The target is a Uma2 family endonuclease from Bacteroidota, possibly one domain of the full protein.

Target sequence: MPGKNHNRIQHRLNVELAKRYDQQYDFLPEQDLELPTGRAVPDLAIYPNLTYDWMKDTVRMTDPPLTTIEILSPRQALTDLTDKIQAVYFPAGVKSCWIVIPPLQTVHILTPDQPIATFTSGLITDPATGISLNLEGIFK

Starting minibinder, our first parent sequence: MEEDEEERELMRRIVKELLKLRMGQAKDPEEKKIVNDAEKEIAKEIKNGGNYEKIRKALKKFFEKFKKRRKQ

Predicted complex (target, then binder):
Amino acid sequence: MPGKNHNRIQHRLNVELAKRYDQQYDFLPEQDLELPTGRAVPDLAIYPNLTYDWMKDTVRMTDPPLTTIEILSPRQALTDLTDKIQAVYFPAGVKSCWIVIPPLQTVHILTPDQPIATFTSGLITDPATGISLNLEGIFK
Amino acid sequence: MEEDEEERELMRRIVKELLKLRMGQAKDPEEKKIVNDAEKEIAKEIKNGGNYEKIRKALKKFFEKFKKRRKQ
Repeated sequence: MPGKNHNRIQHRLNVELAKRYDQQYDFLPEQDLELPTGRAVPDLAIYPNLTYDWMKDTVRMTDPPLTTIEILSPRQALTDLTDKIQAVYFPAGVKSCWIVIPPLQTVHILTPDQPIATFTSGLITDPATGISLNLEGIFK
Repeated sequence: MEEDEEERELMRRIVKELLKLRMGQAKDPEEKKIVNDAEKEIAKEIKNGGNYEKIRKALKKFFEKFKKRRKQ
């Protein structure tokens, strides 16, 4: 179950991302995914702007997002997230995965083809999408 | 006092797992040495009662060193 810090960070991520990228990307919190490689619910799923039919909902997305964001909870092991990334997200075609580690105030961006990018201060840049934001905007 | 130790143990676990991930991505013996040196330095900070910010600074130093190596 997510705690206060987890929920705050999720809120802050949506604010910072939407301020800059709302016209390019949709940021779907807690989006249920049914990918060919397995089911998962990332804390945030990033898609190119989608089309919505408000009379007909899609509860489980079968298309992989461009990017998933996972916020490490105190009761999770880091390997829980990296295993999911390697077994479910990357094989399904997700281009990048962020792991946010609240106790360290760090963000780590994983891609299939590049070394992990770790951010401890300043500007975060996702090499797969070019999405960027200030890390200090997340931990406030 | 017990809460401080629990927080320190959480930090140690997370850092250990994070550095293990980086060890798996190390491409040569020099990168492996960088990760091993970082693990020793951070473990020393945690053992000496290093605070949250000292551990974050040590991690930042490690990640900058690793990134700089890859740019060559």

Every structure and every binding effect described here was computed, not measured, and would need experiments to confirm it.

## Design 1: M11L + Y52F

This first design paired M11L, on the binder's helix 1, with Y52F, on its helix 3. Predicted affinity stayed about the same, so the parent sequence was kept. In the parent, M11 packed against the target's L104, while Y52 packed on P103 and Q105 and hydrogen-bonded to Q105. Afterwards L11 only grazed L104, and F52 had no lasting contact. Phenylalanine lacks tyrosine's hydroxyl, which probably explains the lost hydrogen bond. Binder residue R56 also lost its hydrogen bond to the backbone of T120. Together, these losses seemed to cost little.

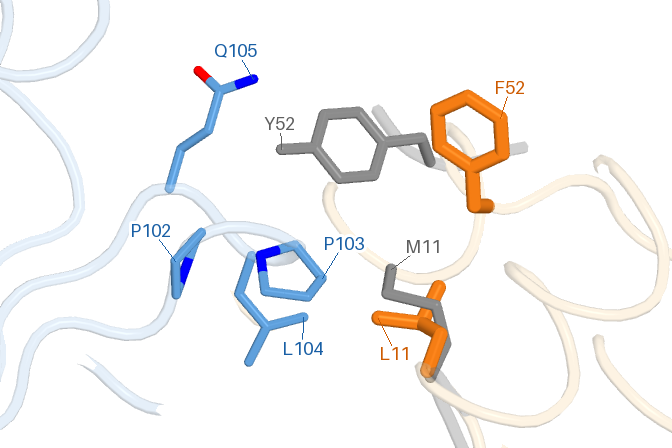
Close-up of M11L and Y52F near target residues P102, P103, L104 and Q105, with the old side chains in gray, the new ones in orange and the target in blue. The close-ups each come from a single predicted structure, whose polar contacts are dashed; the text follows the consensus of the predictions, so the two can differ.

## Design 2: L10F + E17I

Both substitutions sat on helix 1. Predicted affinity was again roughly unchanged, and the parent sequence stayed in place. L10 had touched P74 and P103 only lightly. E17 had done more: it packed on A77 and L78, and its side chain hydrogen-bonded to the backbone of L78. Neither new residue held a steady contact, and the binder as a whole was modelled in a different pose. That makes a residue-by-residue comparison unsafe, and the contacts don't tell us why the prediction held level.

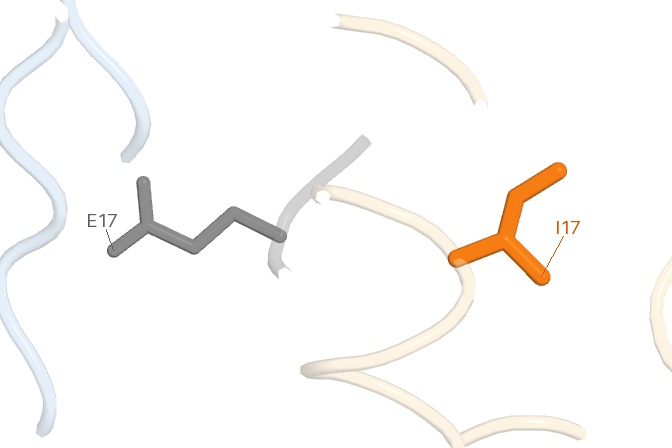
Close-up of E17I, with the old binder laid onto the new pose; no target residue is close enough to be drawn.

## Design 3: E17M + L21F + R56K

With these three substitutions, predicted affinity decreased, and we kept the parent sequence. E17 was the L78 partner we have just met. L21, also on helix 1, packed against T82 and I116. R56, on helix 3, packed on L104 and Q105 and hydrogen-bonded to the backbone of L104 and T120. The model could not place this variant reliably, so its new contacts can't be read. One possible factor is that methionine at 17 cannot make glutamate's side-chain hydrogen bond, but three changes came together and none can be singled out.

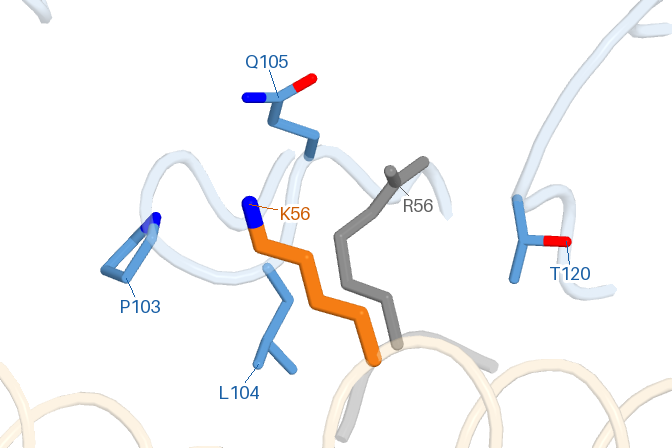
Close-up of R56K, with the variant laid onto the earlier design's pose, near target residues P103, L104, Q105 and T120.

## Design 4: R22M + R56K + R70Q

Predicted affinity increased by a large margin, and this design became the new parent sequence. Before the change, R22 on helix 1 packed on I116 and hydrogen-bonded to that residue's backbone and to T118. R56 made the contacts described above, and R70, near the end of helix 3, packed on P115. Afterwards M22 held no steady contact, while K56 and Q70 touched their old neighbors only lightly.

So the gain came with fewer direct contacts at all three positions. Binder residue Q25 did pick up a hydrogen bond to the backbone of I116, but I14 lost its packing on I101, and K60 lost its packing on T120. The contacts don't account for so large a gain, and the three substitutions share the credit.

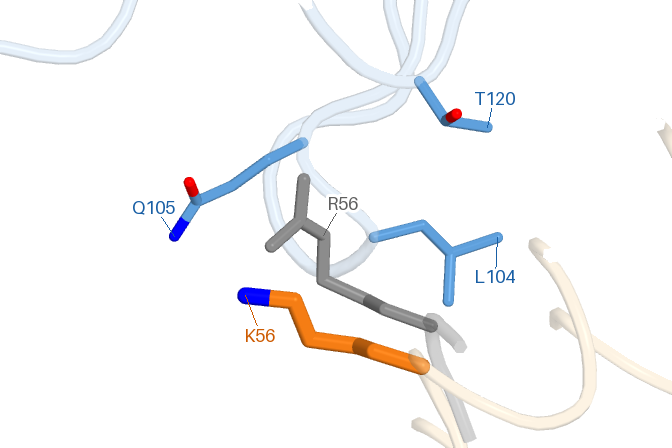
Close-up of R56K near target residues L104, Q105 and T120.

## Design 5: I14M + L21F

Here predicted affinity decreased, and the parent sequence was retained. The direct contacts looked healthy. I14 had packed on P103 and L104; M14 covered those and added L72 and I101. F21 kept T82 and I116 and added L110. The losses were next door: E17 no longer packed on L78, L18 came away from H108, and Q25 lost its hydrogen bond to the I116 backbone. Perhaps the larger ring at 21 disturbed its neighbors, though I14M could have contributed.

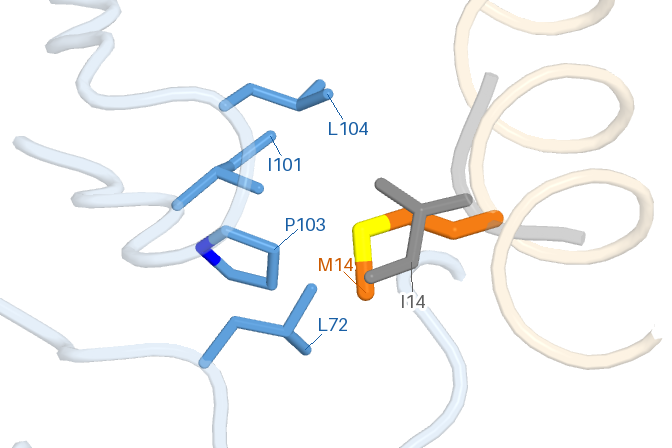
Close-up of I14M near target residues L72, I101, P103 and L104.

## Design 6: L10I + E17I + Q25K

All three substitutions were on helix 1, and predicted affinity decreased sharply. The parent sequence carried on. L10 was still a marginal contact with P74 and P103. E17 held L78, and Q25 packed on I116 while hydrogen-bonding to its backbone. No trustworthy placement came out of the model. Isoleucine at 17 cannot replace glutamate's hydrogen bond, which may have hurt, but E17I had passed without a penalty in design 2, in another pose and another background. The cause stays open.

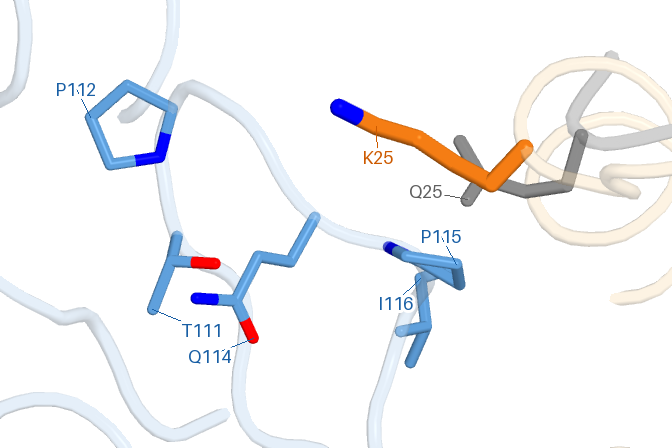
Close-up of Q25K near target residues T111, P112, Q114, P115 and I116.

## Design 7: E17W + K56T

Predicted affinity fell, and the parent sequence remained. Yet W17 looked busy: it hydrogen-bonded to the backbone of L78 and packed on L78, L81, T82 and I99. T56 made only faint contact with P103 and L104, much as K56 had with L104 and Q105. E64 even gained a hydrogen bond to T120. Against that, R13 lost its hydrogen bonds to the backbone of P74 and Q76, and L18 lost its packing on L78. Tryptophan's bulk may have pushed these neighbors aside.

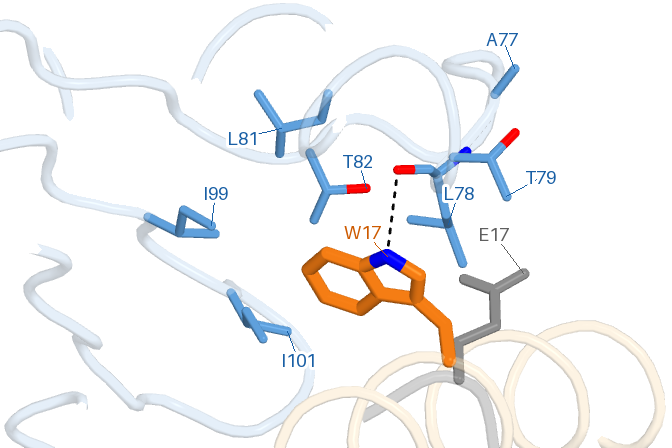
Close-up of E17W near target residues A77, L78, T79, L81, T82, I99 and I101.

## Design 8: Q25E + I34L

This pair left predicted affinity essentially where it was, and the parent sequence did not change. E25 packed on I116 and hydrogen-bonded to its backbone, just as Q25 had. I34, on helix 2, had no steady target contact before or after. Glutamate is close to glutamine in size and can also hydrogen-bond, which likely explains the matching contacts.

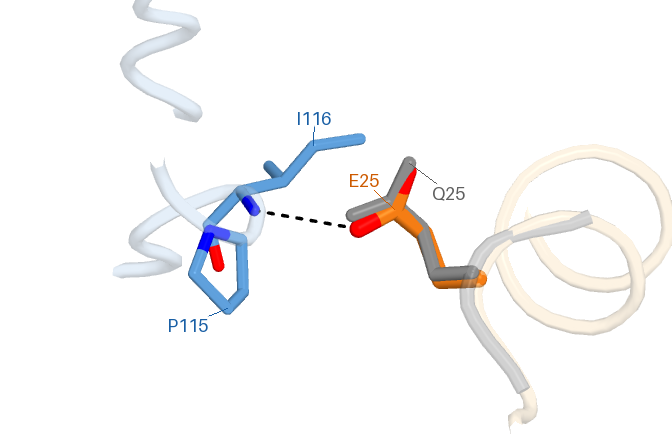
Close-up of Q25E near target residues P115 and I116.

## Design 9: Y52F + K60L + F63Y

Three substitutions on helix 3 brought a large decrease in predicted affinity, so the parent sequence stood. By this stage Y52 packed on P103 and hydrogen-bonded to its backbone, K60 lightly touched T120 and S121, and F63 packed on H108, T118 and T120. The variant had no dependable pose. Tyrosine puts a polar hydroxyl where F63 had a purely hydrophobic ring, and that may have been unwelcome, but the three effects cannot be separated.

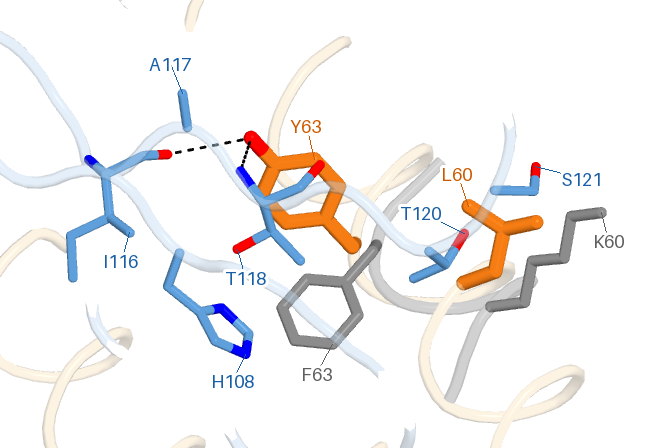
Close-up of K60L and F63Y near target residues H108, I116, A117, T118, T120 and S121.

## Design 10: E17I + L59Y

Predicted affinity dropped steeply, and the parent sequence was kept. E17 was again the residue bound to L78. L59, on helix 3, packed against L104. Once more the model gave no pose we could rely on. Tyrosine is larger and more polar than leucine, so it may have suited the L104 contact poorly, but E17I was changed alongside it.

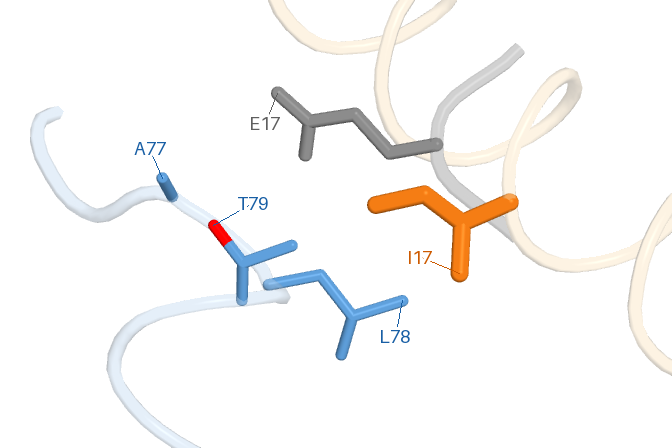
Close-up of E17I near target residues A77, L78 and T79.

## Design 11: E17W + L21K

Another large decrease in predicted affinity followed, and the parent sequence held. The substitutions replaced E17, at L78, and L21, which packed on T82 and I116. The modelled complex was too uncertain to interpret. A likely problem was lysine's positive charge where an uncharged leucine had packed. E17W had already accompanied a milder drop in design 7, so suspicion leans toward L21K without settling on it.

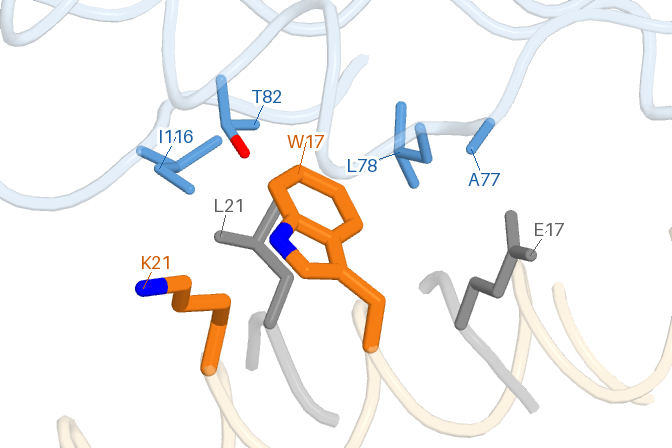
Close-up of E17W and L21K near target residues A77, L78, T82 and I116.

## Design 12: L21A + K27R

Predicted affinity was much lower, and the parent sequence survived again. This time the contacts could be read. A21 kept no steady hold on T82 or I116. K27, in a loop, had only brushed P115, and R27 lost even that. The simplest inference is that alanine was too small to fill leucine's place. K27R seems the lesser suspect, since it kept the positive charge and gave up only a faint contact.

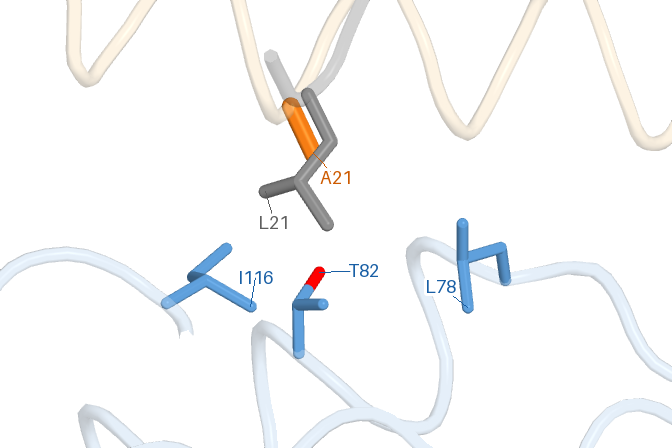
Close-up of L21A near target residues L78, T82 and I116.

## Design 13: M11L + Q25F + K60V

Predicted affinity barely moved, and the parent sequence was not replaced. L11 again only skimmed L104. F25 kept its packing on I116 but lost the hydrogen bond to that residue's backbone. V60 packed on T120, which K60 had merely touched. Elsewhere M22 now packed on I116, and K56 hydrogen-bonded to the backbone of L104. Gains and losses may simply have balanced.

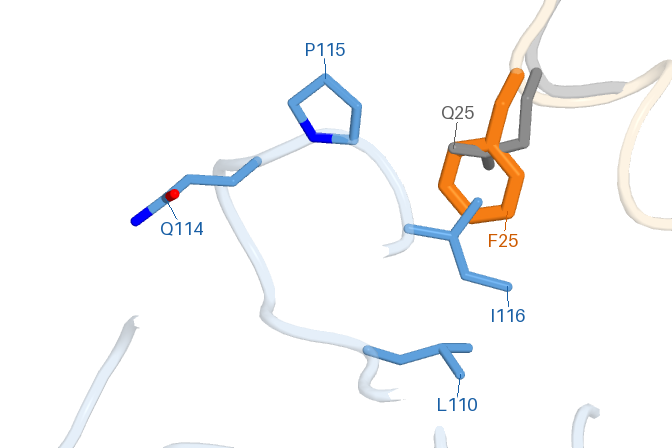
Close-up of Q25F near target residues L110, Q114, P115 and I116.

## Design 14: L10E + Y52Q

Here predicted affinity increased, and this design became the parent sequence. L10 had been a weak contact with P74 and P103; E10 hydrogen-bonded to the backbone of R75. Y52 had packed on P103 and hydrogen-bonded to its backbone, whereas Q52 barely met it. R13 also lost its hydrogen bond to the P74 backbone. The new bond at position 10 is a plausible source of the gain, because leucine's side chain cannot form one, but Y52Q was not tested separately.

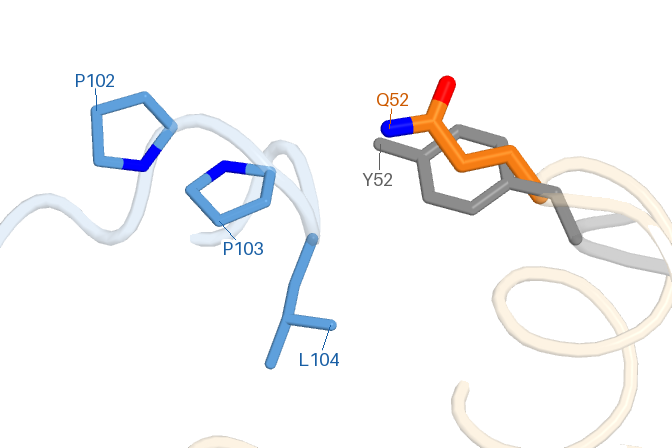
Close-up of Y52Q near target residues P102, P103 and L104.

## Design 15: V15D + E17F

Predicted affinity decreased greatly, leaving the parent sequence as it was. V15, on helix 1, lightly touched L104, and E17 still packed on L78 and hydrogen-bonded to its backbone. The variant could not be placed with confidence. Aspartate brings a negative charge close to a hydrophobic leucine, and phenylalanine cannot make glutamate's side-chain hydrogen bond. Either could have done harm.

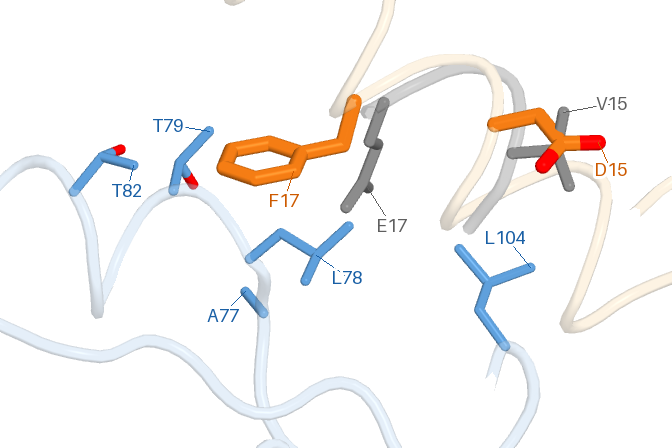
Close-up of V15D and E17F near target residues A77, L78, T79, T82 and L104.

## Design 16: M22I + D28T

Predicted affinity increased, and the pair entered the parent sequence. M22 had no steady contact; I22 lightly touched T118. Position 28, in a loop, stayed clear of the target throughout. Around them, Q25 added packing on P115 and Q52 gained a hydrogen bond to the P103 backbone, while F63 lost its packing on H108. Those neighboring gains may have helped, but the contacts don't divide the credit.

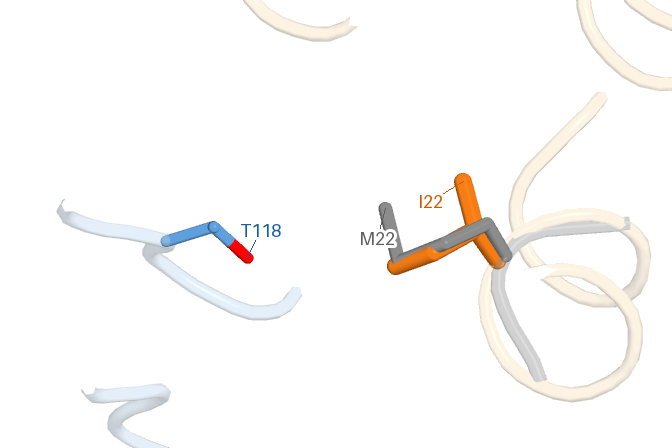
Close-up of M22I near target residue T118.

## The final sequence

The last parent sequence was the best overall, with far higher predicted affinity than the start. It carried L10E, R22I, D28T, Y52Q, R56K and R70Q.

Final sequence: MEEDEEEREEMRRIVKELLKLIMGQAKTPEEKKIVNDAEKEIAKEIKNGGNQEKIKKALKKFFEKFKKRQKQ

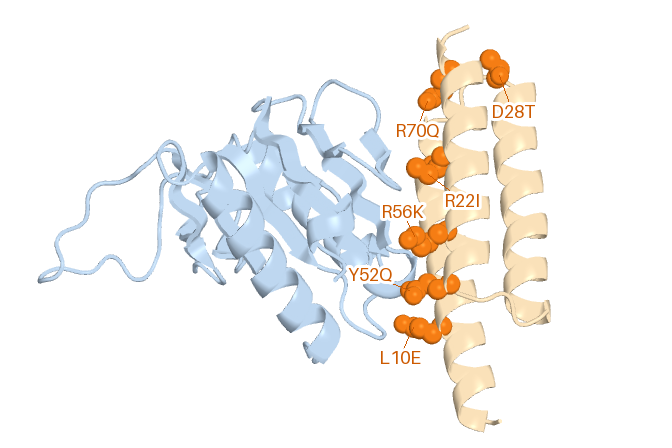
The whole final complex, with the target in pale blue, the binder in pale orange and the side chains that differ from the start as orange spheres.

## What this target wants from a binder

The predictions favor a hydrophobic face on helix 1. M11, I14, V15 and L18 lie against a patch that includes L72, L78, P103 and L104, and L21 reaches T82 and I116. Leucine looks best at 21: designs with phenylalanine, lysine or alanine there all fell, though each carried other changes. On helix 3, L59 and F63 extend the hydrophobic contact to L104 and T118.

Around that face, the predictions favor side chains that hydrogen-bond to the target's backbone: E10 to R75, R13 to Q76, E17 to L78 and Q25 to I116. Keeping glutamate at 17 is the safer choice. Isoleucine, methionine, tryptophan and phenylalanine never came with a gain, though isoleucine once came without a loss. Position 25 is more forgiving: glutamate and phenylalanine were tolerated, while lysine appeared only in a design that fell sharply.

More contact was not always better. Replacing arginines at 22, 56 and 70 came with the largest gain despite thinner contacts, and glutamine at 52 arrived with another. What to avoid, as far as these combined changes can show, is charge or lost volume at 21, and probably charge at 15.